The target is a DUF1330 domain-containing protein from Pseudomonadota.

Target sequence: MTAYLIVYRETPVTDPEAIAEYSRRNQENAPASQAQFSVVPRVVYGKAEGLEGPTPDGVVMLEFPTVEAARGWYESEAYQQAIPFRLKAAKWRVVLVEGLG

Starting nanobody, numbered sequentially along its chain: QVQLVESGGGLVQPGGSLRLSCAASGIELVLSSVGWYRQAPGKQRELVARSITDKTITYADSVKGRFTISRDNDKSTVYLQMNSLKPEDTAVYYCNIELLQPPPGFRLESWGQGTQVTVSS

Predicted complex (target, then binder):
Amino acid sequence: MTAYLIVYRETPVTDPEAIAEYSRRNQENAPASQAQFSVVPRVVYGKAEGLEGPTPDGVVMLEFPTVEAARGWYESEAYQQAIPFRLKAAKWRVVLVEGLG
Amino acid sequence: QVQLVESGGGLVQPGGSLRLSCAASGIELVLSSVGWYRQAPGKQRELVARSITDKTITYADSVKGRFTISRDNDKSTVYLQMNSLKPEDTAVYYCNIELLQPPPGFRLESWGQGTQVTVSS
Repeated sequence: MTAYLIVYRETPVTDPEAIAEYSRRNQENAPASQAQFSVVPRVVYGKAEGLEGPTPDGVVMLEFPTVEAARGWYESEAYQQAIPFRLKAAKWRVVLVEGLG
Repeated sequence: QVQLVESGGGLVQPGGSLRLSCAASGIELVLSSVGWYRQAPGKQRELVARSITDKTITYADSVKGRFTISRDNDKSTVYLQMNSLKPEDTAVYYCNIELLQPPPGFRLESWGQGTQVTVSS
């Protein structure tokens, strides 16, 4: 079953140096992450409208072939080492959800 | 859709100053690395200045001390202040923006159409 990891940024970025470091680490890890987990970005900060409740400041949606791949990526050592920089930069809500396919 | 519009170019005498602006839409500047490049006739496009963040800035050697890149994240605008202009600064100047990347396998980079700067004695 396909799986989705949906990332909501709930506030503006308040630490640009932290988000830049997070980005640098993700770029270094990207070839291995794509090879191992088959991640496909489907939304990356597209214009969003809050139809009910507040509009998040940004939305990212990543597709994985399975829940296990999505969880594996999120829990990987490389990604886990990058997370503190993302958390420092804004407030976030991250949801792993199983798709239909 | 990311769109970049440069302005502020023109004809100026040696020793003069110009301020280039790049208005951005469809992208958050605080999440972006921004830069200015230039291309003179018959030459390759070259980096002039790049600002990864307000604290991490790189200049080409030929413009250090004369040019200053800056940004206003609230106005979604990137600037290049050009002082002590020389004839060799004559070129089309291009704004470049690249999203600082959170997801693997995704890159978003955009270029403006350019603004002409001519420094003529």

All structures and binding outcomes described here are computed predictions, not measurements.

## Candidate 1

Looking at L to I at binder position 31, the predicted binding verdict is favorable. This CDR1 leucine rests against target I19 and Y45, and isoleucine keeps both while also touching V13. Its different branching may suit this hydrophobic patch, though the added contact need not be the cause. This candidate becomes the reference.

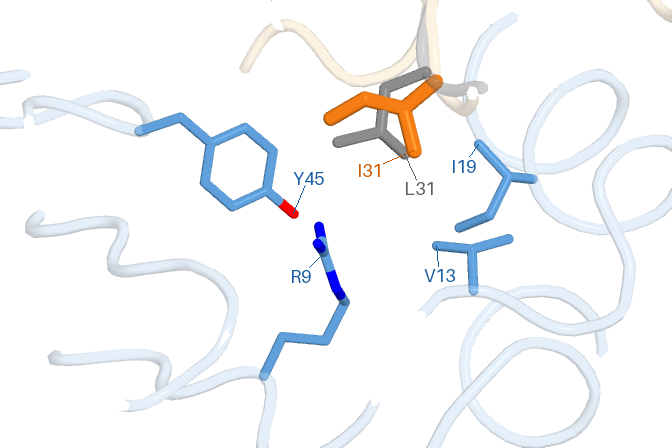
L to I at position 31, with the old side chain in gray, the new one in orange, and target R9, V13, I19 and Y45 in blue. Here and below, any dashes link polar atoms that lie close in one sampled model; the text follows the consensus of the predictions, so the two can differ.

## Candidate 2

For the binder carrying V to R at position 30, P to K at 102 and F to L at 106, predicted association is strongly disfavored relative to the reference. The original residues meet target P16, Q27 and the P41/V44 pair, respectively. With two new positive charges and a ring removed, no reliable complex emerges, and the cause cannot be assigned to one mutation.

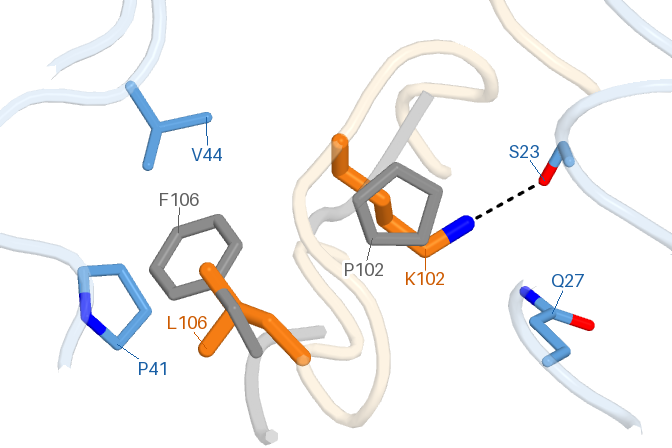
P to K at 102 and F to L at 106, with target S23, Q27, P41 and V44.

## Candidate 3

Carrying L to R at position 100, the modelled complex appears about as stable as the reference. This CDR3 leucine lies against target A20 and makes a backbone hydrogen bond to S23. Arginine touches both without that bond, and the binder's other contacts with target V13, P16 and Y22 thin out. Arginine's hydrocarbon stem plausibly stands in for leucine along the helix. The reference keeps L100.

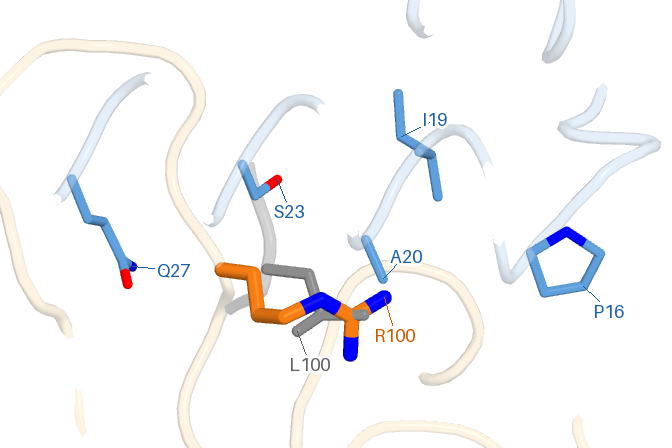
L to R at 100, with target P16, I19, A20, S23 and Q27.

## Candidate 4

After T to S at position 53, L to I at 100 and F to Y at 106, the binder is predicted to bind far more loosely. In the reference, T53 of CDR2 touches target P16 and hydrogen bonds to E17, L100 meets A20, and F106 covers P41 and V44. Each mutation looks conservative, yet together they leave no dependable binding mode to inspect.

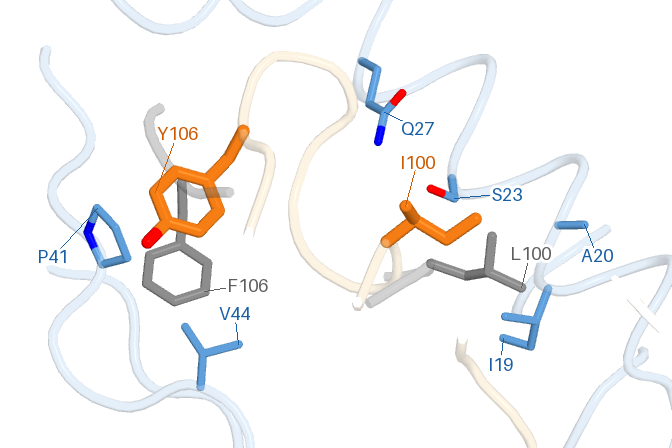
L to I at 100 and F to Y at 106, overlaid on the reference pose, with target A20, S23, P41 and V44.

## Candidate 5

With T to S at position 56, Q to E at 101 and F to G at 106, the computed binding verdict is much worse. Binder T56 only grazes target E17, but Q101 nestles among I19, Y22, Y45 and W92 and hydrogen bonds to Y45. Burying a charge there could be costly, as could removing the ring at 106. The placement is too uncertain to tell.

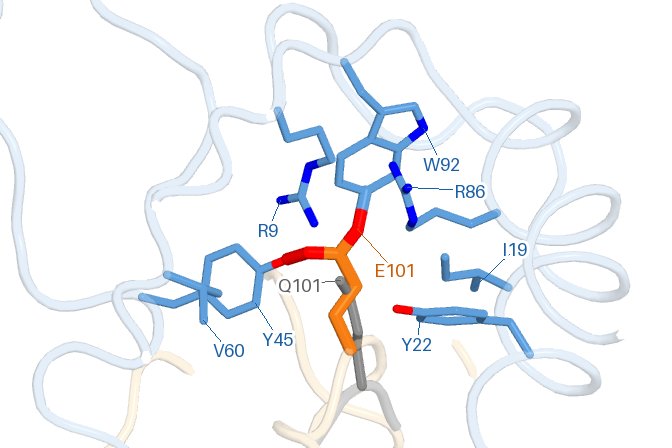
Q to E at 101, with target I19, Y22, Y45 and W92.

## Candidate 6

Looking at V to I at position 30, L to W at 99 and L to M at 100, the predicted verdict is unfavorable. Binder I30 still meets target P16, and W99 extends from Y45 to V44. However, M100 lacks the backbone hydrogen bond to target S23, and binder I31 loses target I19. The extra bulk may displace neighboring residues, though no mutation is isolated.

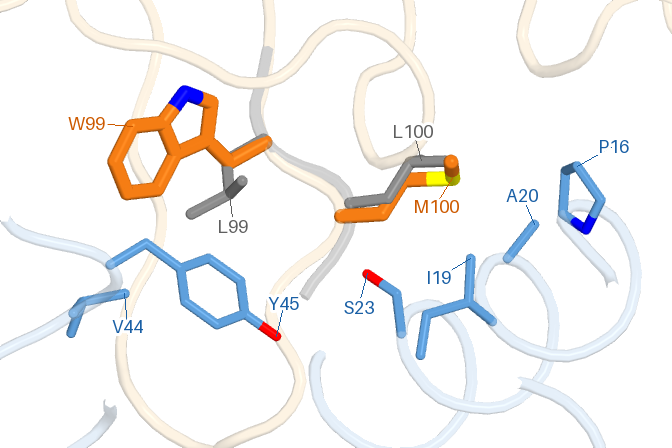
L to M at 100 and L to W at 99, with target A20, S23, V44 and Y45.

## Candidate 7

For the binder carrying Q to F at position 101, computed association is strongly disfavored relative to the reference. Phenylalanine touches target I19, S23 and Y45, but gives up Y22, W92 and the hydrogen bond to Y45. Despite its aromatic walls, this site seems to suit a slender polar side chain better than a rigid ring.

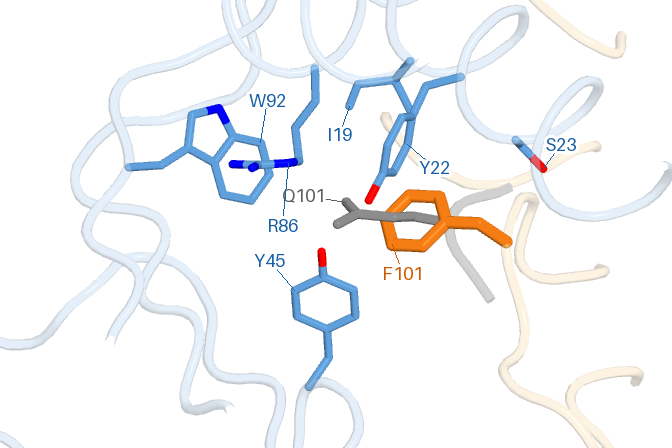
Q to F at 101, with target I19, Y22, S23, Y45 and W92.

## Candidate 8

Carrying E to A at position 98, the predicted complex appears about as stable as the reference. The CDR3 glutamate only brushes target Q27, and alanine makes no lasting contact, so this charge probably contributes little. The reference keeps E98.

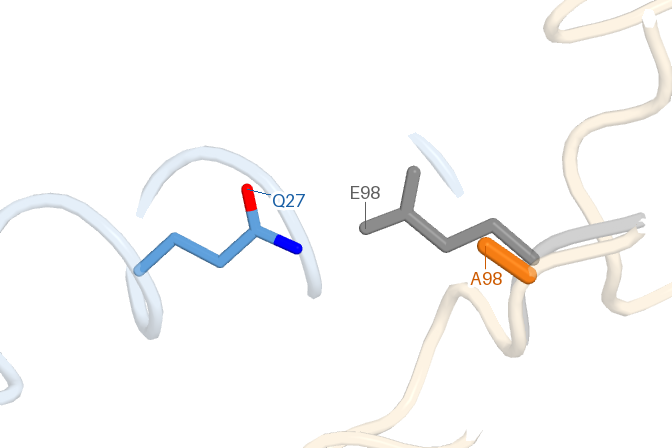
E to A at 98, with target Q27.

## Candidate 9

After L to I at position 100, the binder is expected to bind more loosely. Isoleucine preserves the contact with target A20 and the backbone hydrogen bond to S23. Binder T53 loses target P16, but that also happens in candidate 3 without penalty. The contacts therefore leave the result unexplained, although branching next to the backbone may strain the loop.

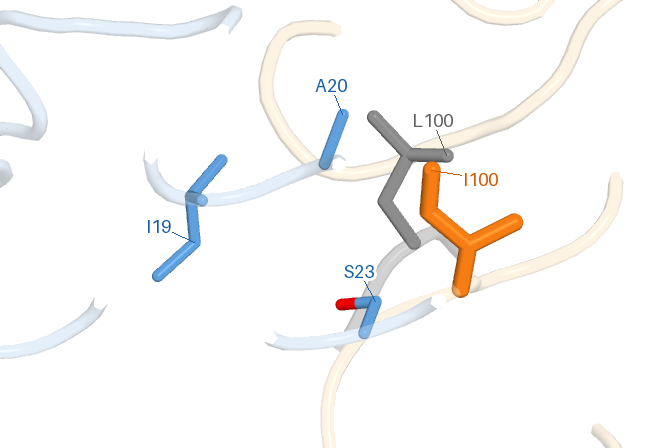
L to I at 100, with target I19, A20 and S23.

## Candidate 10

With T to H at position 53, K to R at 55 and L to M at 100, the predicted binding verdict is much worse. Binder T53 and K55 normally both engage target E17, while L100 meets A20 on the same helix. Larger CDR2 side chains might crowd this surface, but no trustworthy pose is available to check.

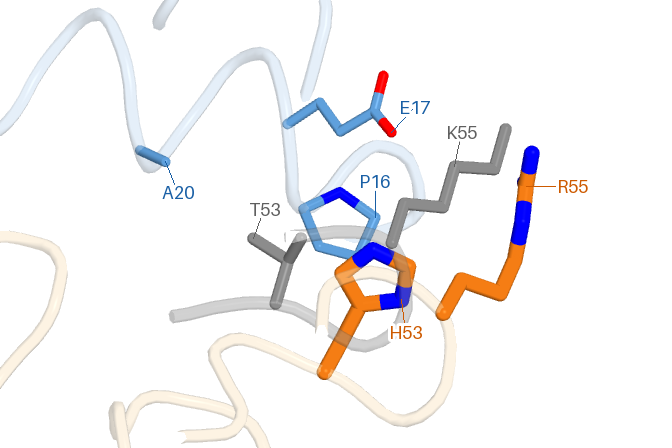
T to H at 53 and K to R at 55, with target P16, E17 and A20.

## Candidate 11

Looking at E to I at position 28, K to R at 55 and P to R at 103, the computed verdict is strongly unfavorable. Isoleucine cannot continue E28's salt bridge with target R9, and R103 brings charge to where proline meets hydrophobic P41, V44 and L62. Either could matter, as could the change beside target E17, and the binder finds no convincing position.

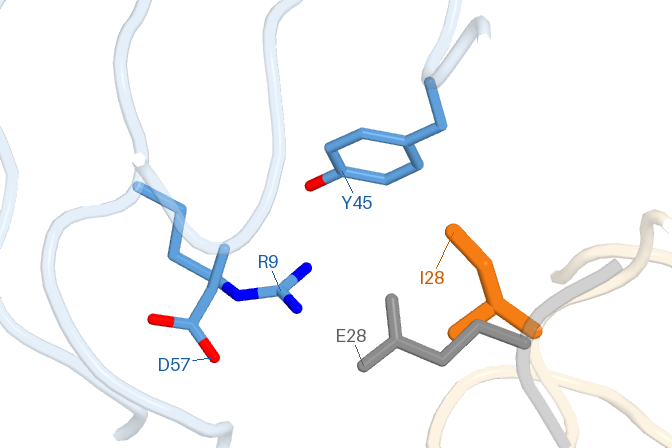
E to I at 28, overlaid on the reference pose, with target R9, Y45 and D57.

## Candidate 12

For the binder carrying I to L at position 31, I to V at 52 and F to P at 106, predicted association is disfavored relative to the reference. Binder L31 matches isoleucine's contacts, including target V13, and position 52 remains marginal beside A20. Proline at 106 abandons target P41 and V44, while binder L108 picks up V44 and Q101 loses target Y22. Both the missing ring and the reversal of candidate 1 may contribute.

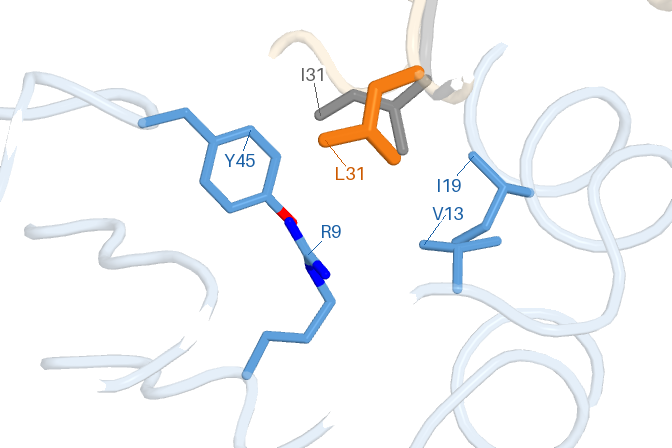
I to L at 31, with target R9, V13, I19 and Y45.

## Candidate 13

Carrying E to R at position 28, the modelled complex appears far less stable than the reference. The CDR1 glutamate pairs with target R9, whereas arginine would face it with a like charge. This single mutation leaves no credible pose, suggesting that charge complementarity here helps anchor the binder.

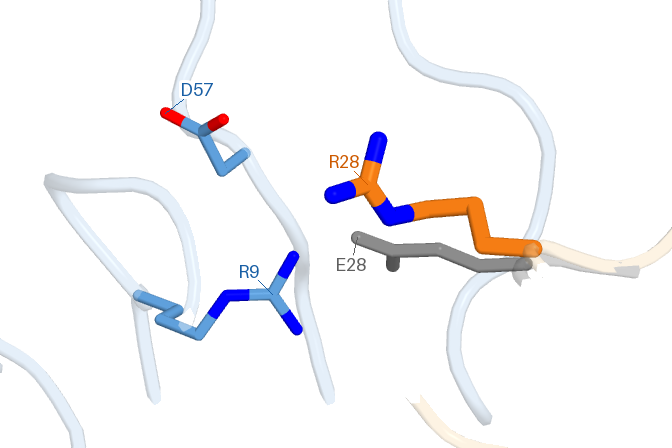
E to R at 28, overlaid on the reference pose, with target R9 and D57.

## Candidate 14

After V to W at position 30, T to Y at 53 and Q to M at 101, the binder is predicted to bind far more loosely. Large rings replace small residues beside target P16 and E17, and methionine cannot reproduce glutamine's hydrogen bond to target Y45. Crowding and lost polarity are both possible, but the arrangement is too uncertain to separate them.

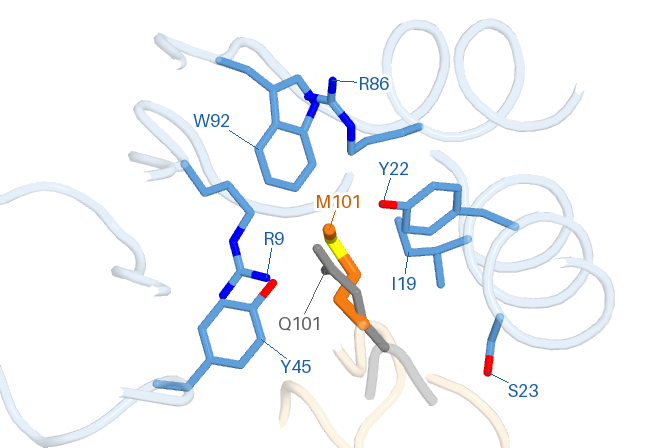
Q to M at 101, with target I19, Y22, Y45 and W92.

## Candidate 15

With T to A at position 56, the computed binding verdict is worse. Threonine makes only glancing contact with target E17 and alanine makes no consistent contact, while binder T53 slips off target P16. These small changes hardly explain the result, so T56 may instead support the shape of CDR2.

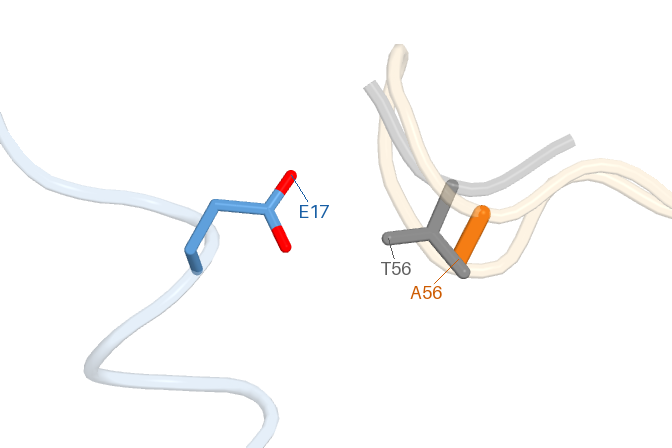
T to A at 56, with target E17.

## Candidate 16

Looking at L to R at position 100, P to I at 102 and P to F at 103, the predicted verdict is strongly favorable. Binder R100 keeps target A20 without the hydrogen bond to S23, and I102 only skims Q27 and A30. F103 takes over proline's site on target P41, V44 and L62, where a larger ring may fill the space better. Elsewhere, contacts with target V13, P16 and Y22 thin out, as in candidate 3.

Because R100 alone is neutral, the gain probably involves replacing one or both prolines. All three mutations carry forward as the new reference.

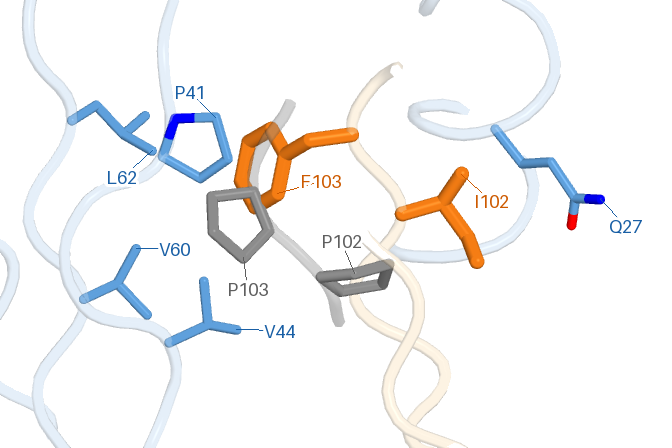
P to F at 103 and P to I at 102, with the old binder overlaid on the new pose and target Q27, P41, V44 and L62.

## Candidate 17

For the binder carrying I to L at position 102, computed association is disfavored relative to the reference. Leucine engages target I19, Y22, S23 and Y45, with backbone hydrogen bonds to Y22 and N26. Binder F103 leaves target P41 and gains V7, V60 and W73. The loop appears to rearrange, perhaps at a cost, and its richer contacts do not explain the outcome.

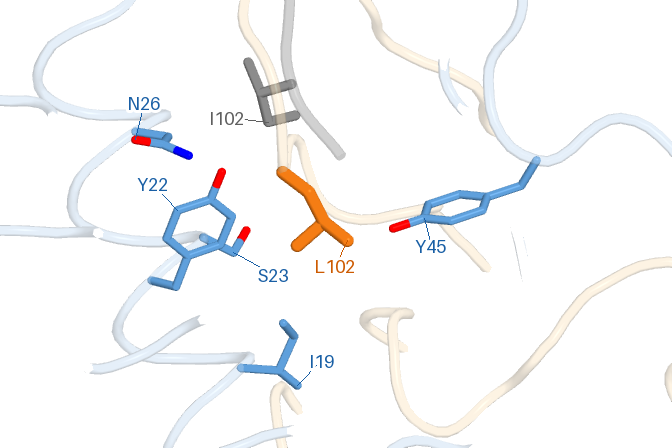
I to L at 102, with the old binder overlaid on the new pose and target I19, Y22, S23, N26 and Y45.

## Candidate 18

Carrying E to D at position 28, K to M at 55 and L to W at 99, the predicted complex appears far less stable than the reference. Aspartate has less reach toward target R9, methionine removes the positive charge beside E17, and tryptophan adds bulk at Y45. No well-defined pose remains to distinguish these effects.

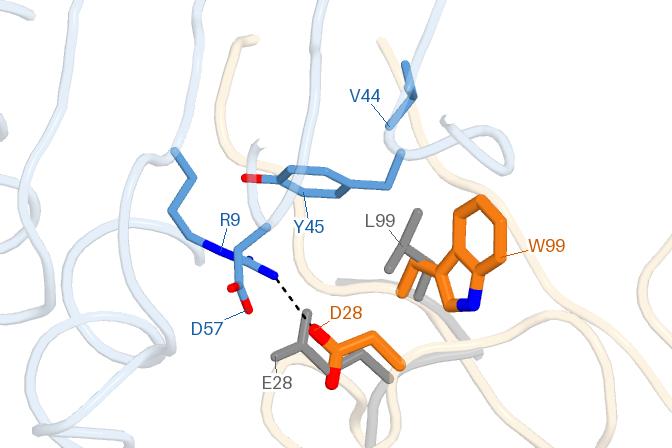
L to W at 99 and E to D at 28, with target R9, V44, Y45 and D57.

## What the target favors

Candidate 16 is the best design, with a confidently modelled interface and far better predicted binding than the start. It combines I31, R100, I102 and F103.

Final sequence: QVQLVESGGGLVQPGGSLRLSCAASGIELVISSVGWYRQAPGKQRELVARSITDKTITYADSVKGRFTISRDNDKSTVYLQMNSLKPEDTAVYYCNIELRQIFPGFRLESWGQGTQVTVSS

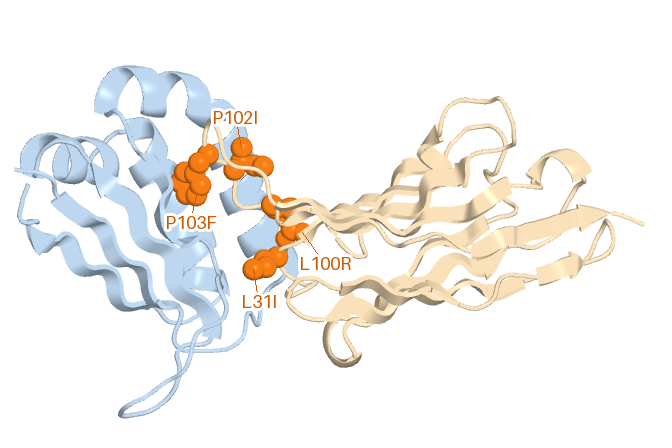
The final complex, with the target in pale blue, the binder in pale orange and side chains that differ from the start as orange spheres.

The predictions favor a largely hydrophobic interface held by a few polar contacts. In CDR1, they favor glutamate at 28 opposite target R9, with V30 on target V13 and P16 and isoleucine at 31 against I19 and Y45. In CDR2, T53 hydrogen bonds to target E17 with K55 alongside, and threonine is preferred to alanine at 56.

In CDR3, L99 rests on target Y45, and position 100 accepts leucine or arginine against A20. Glutamine is preferred to phenylalanine at 101, although in the final model it lies against target V44 without its earlier hydrogen bond. The favored loop pairs I102 with aromatic F103 on target P41, V44 and L62, followed by P104 on A30 and Q34 and F106 on V44.

The predictions argue most strongly against arginine at 28 and phenylalanine at 101, and also against isoleucine at 100 and leucine at 102. Added bulk at 30, 53 or 99 and replacement of F106 fare poorly too, but are tested only alongside other mutations.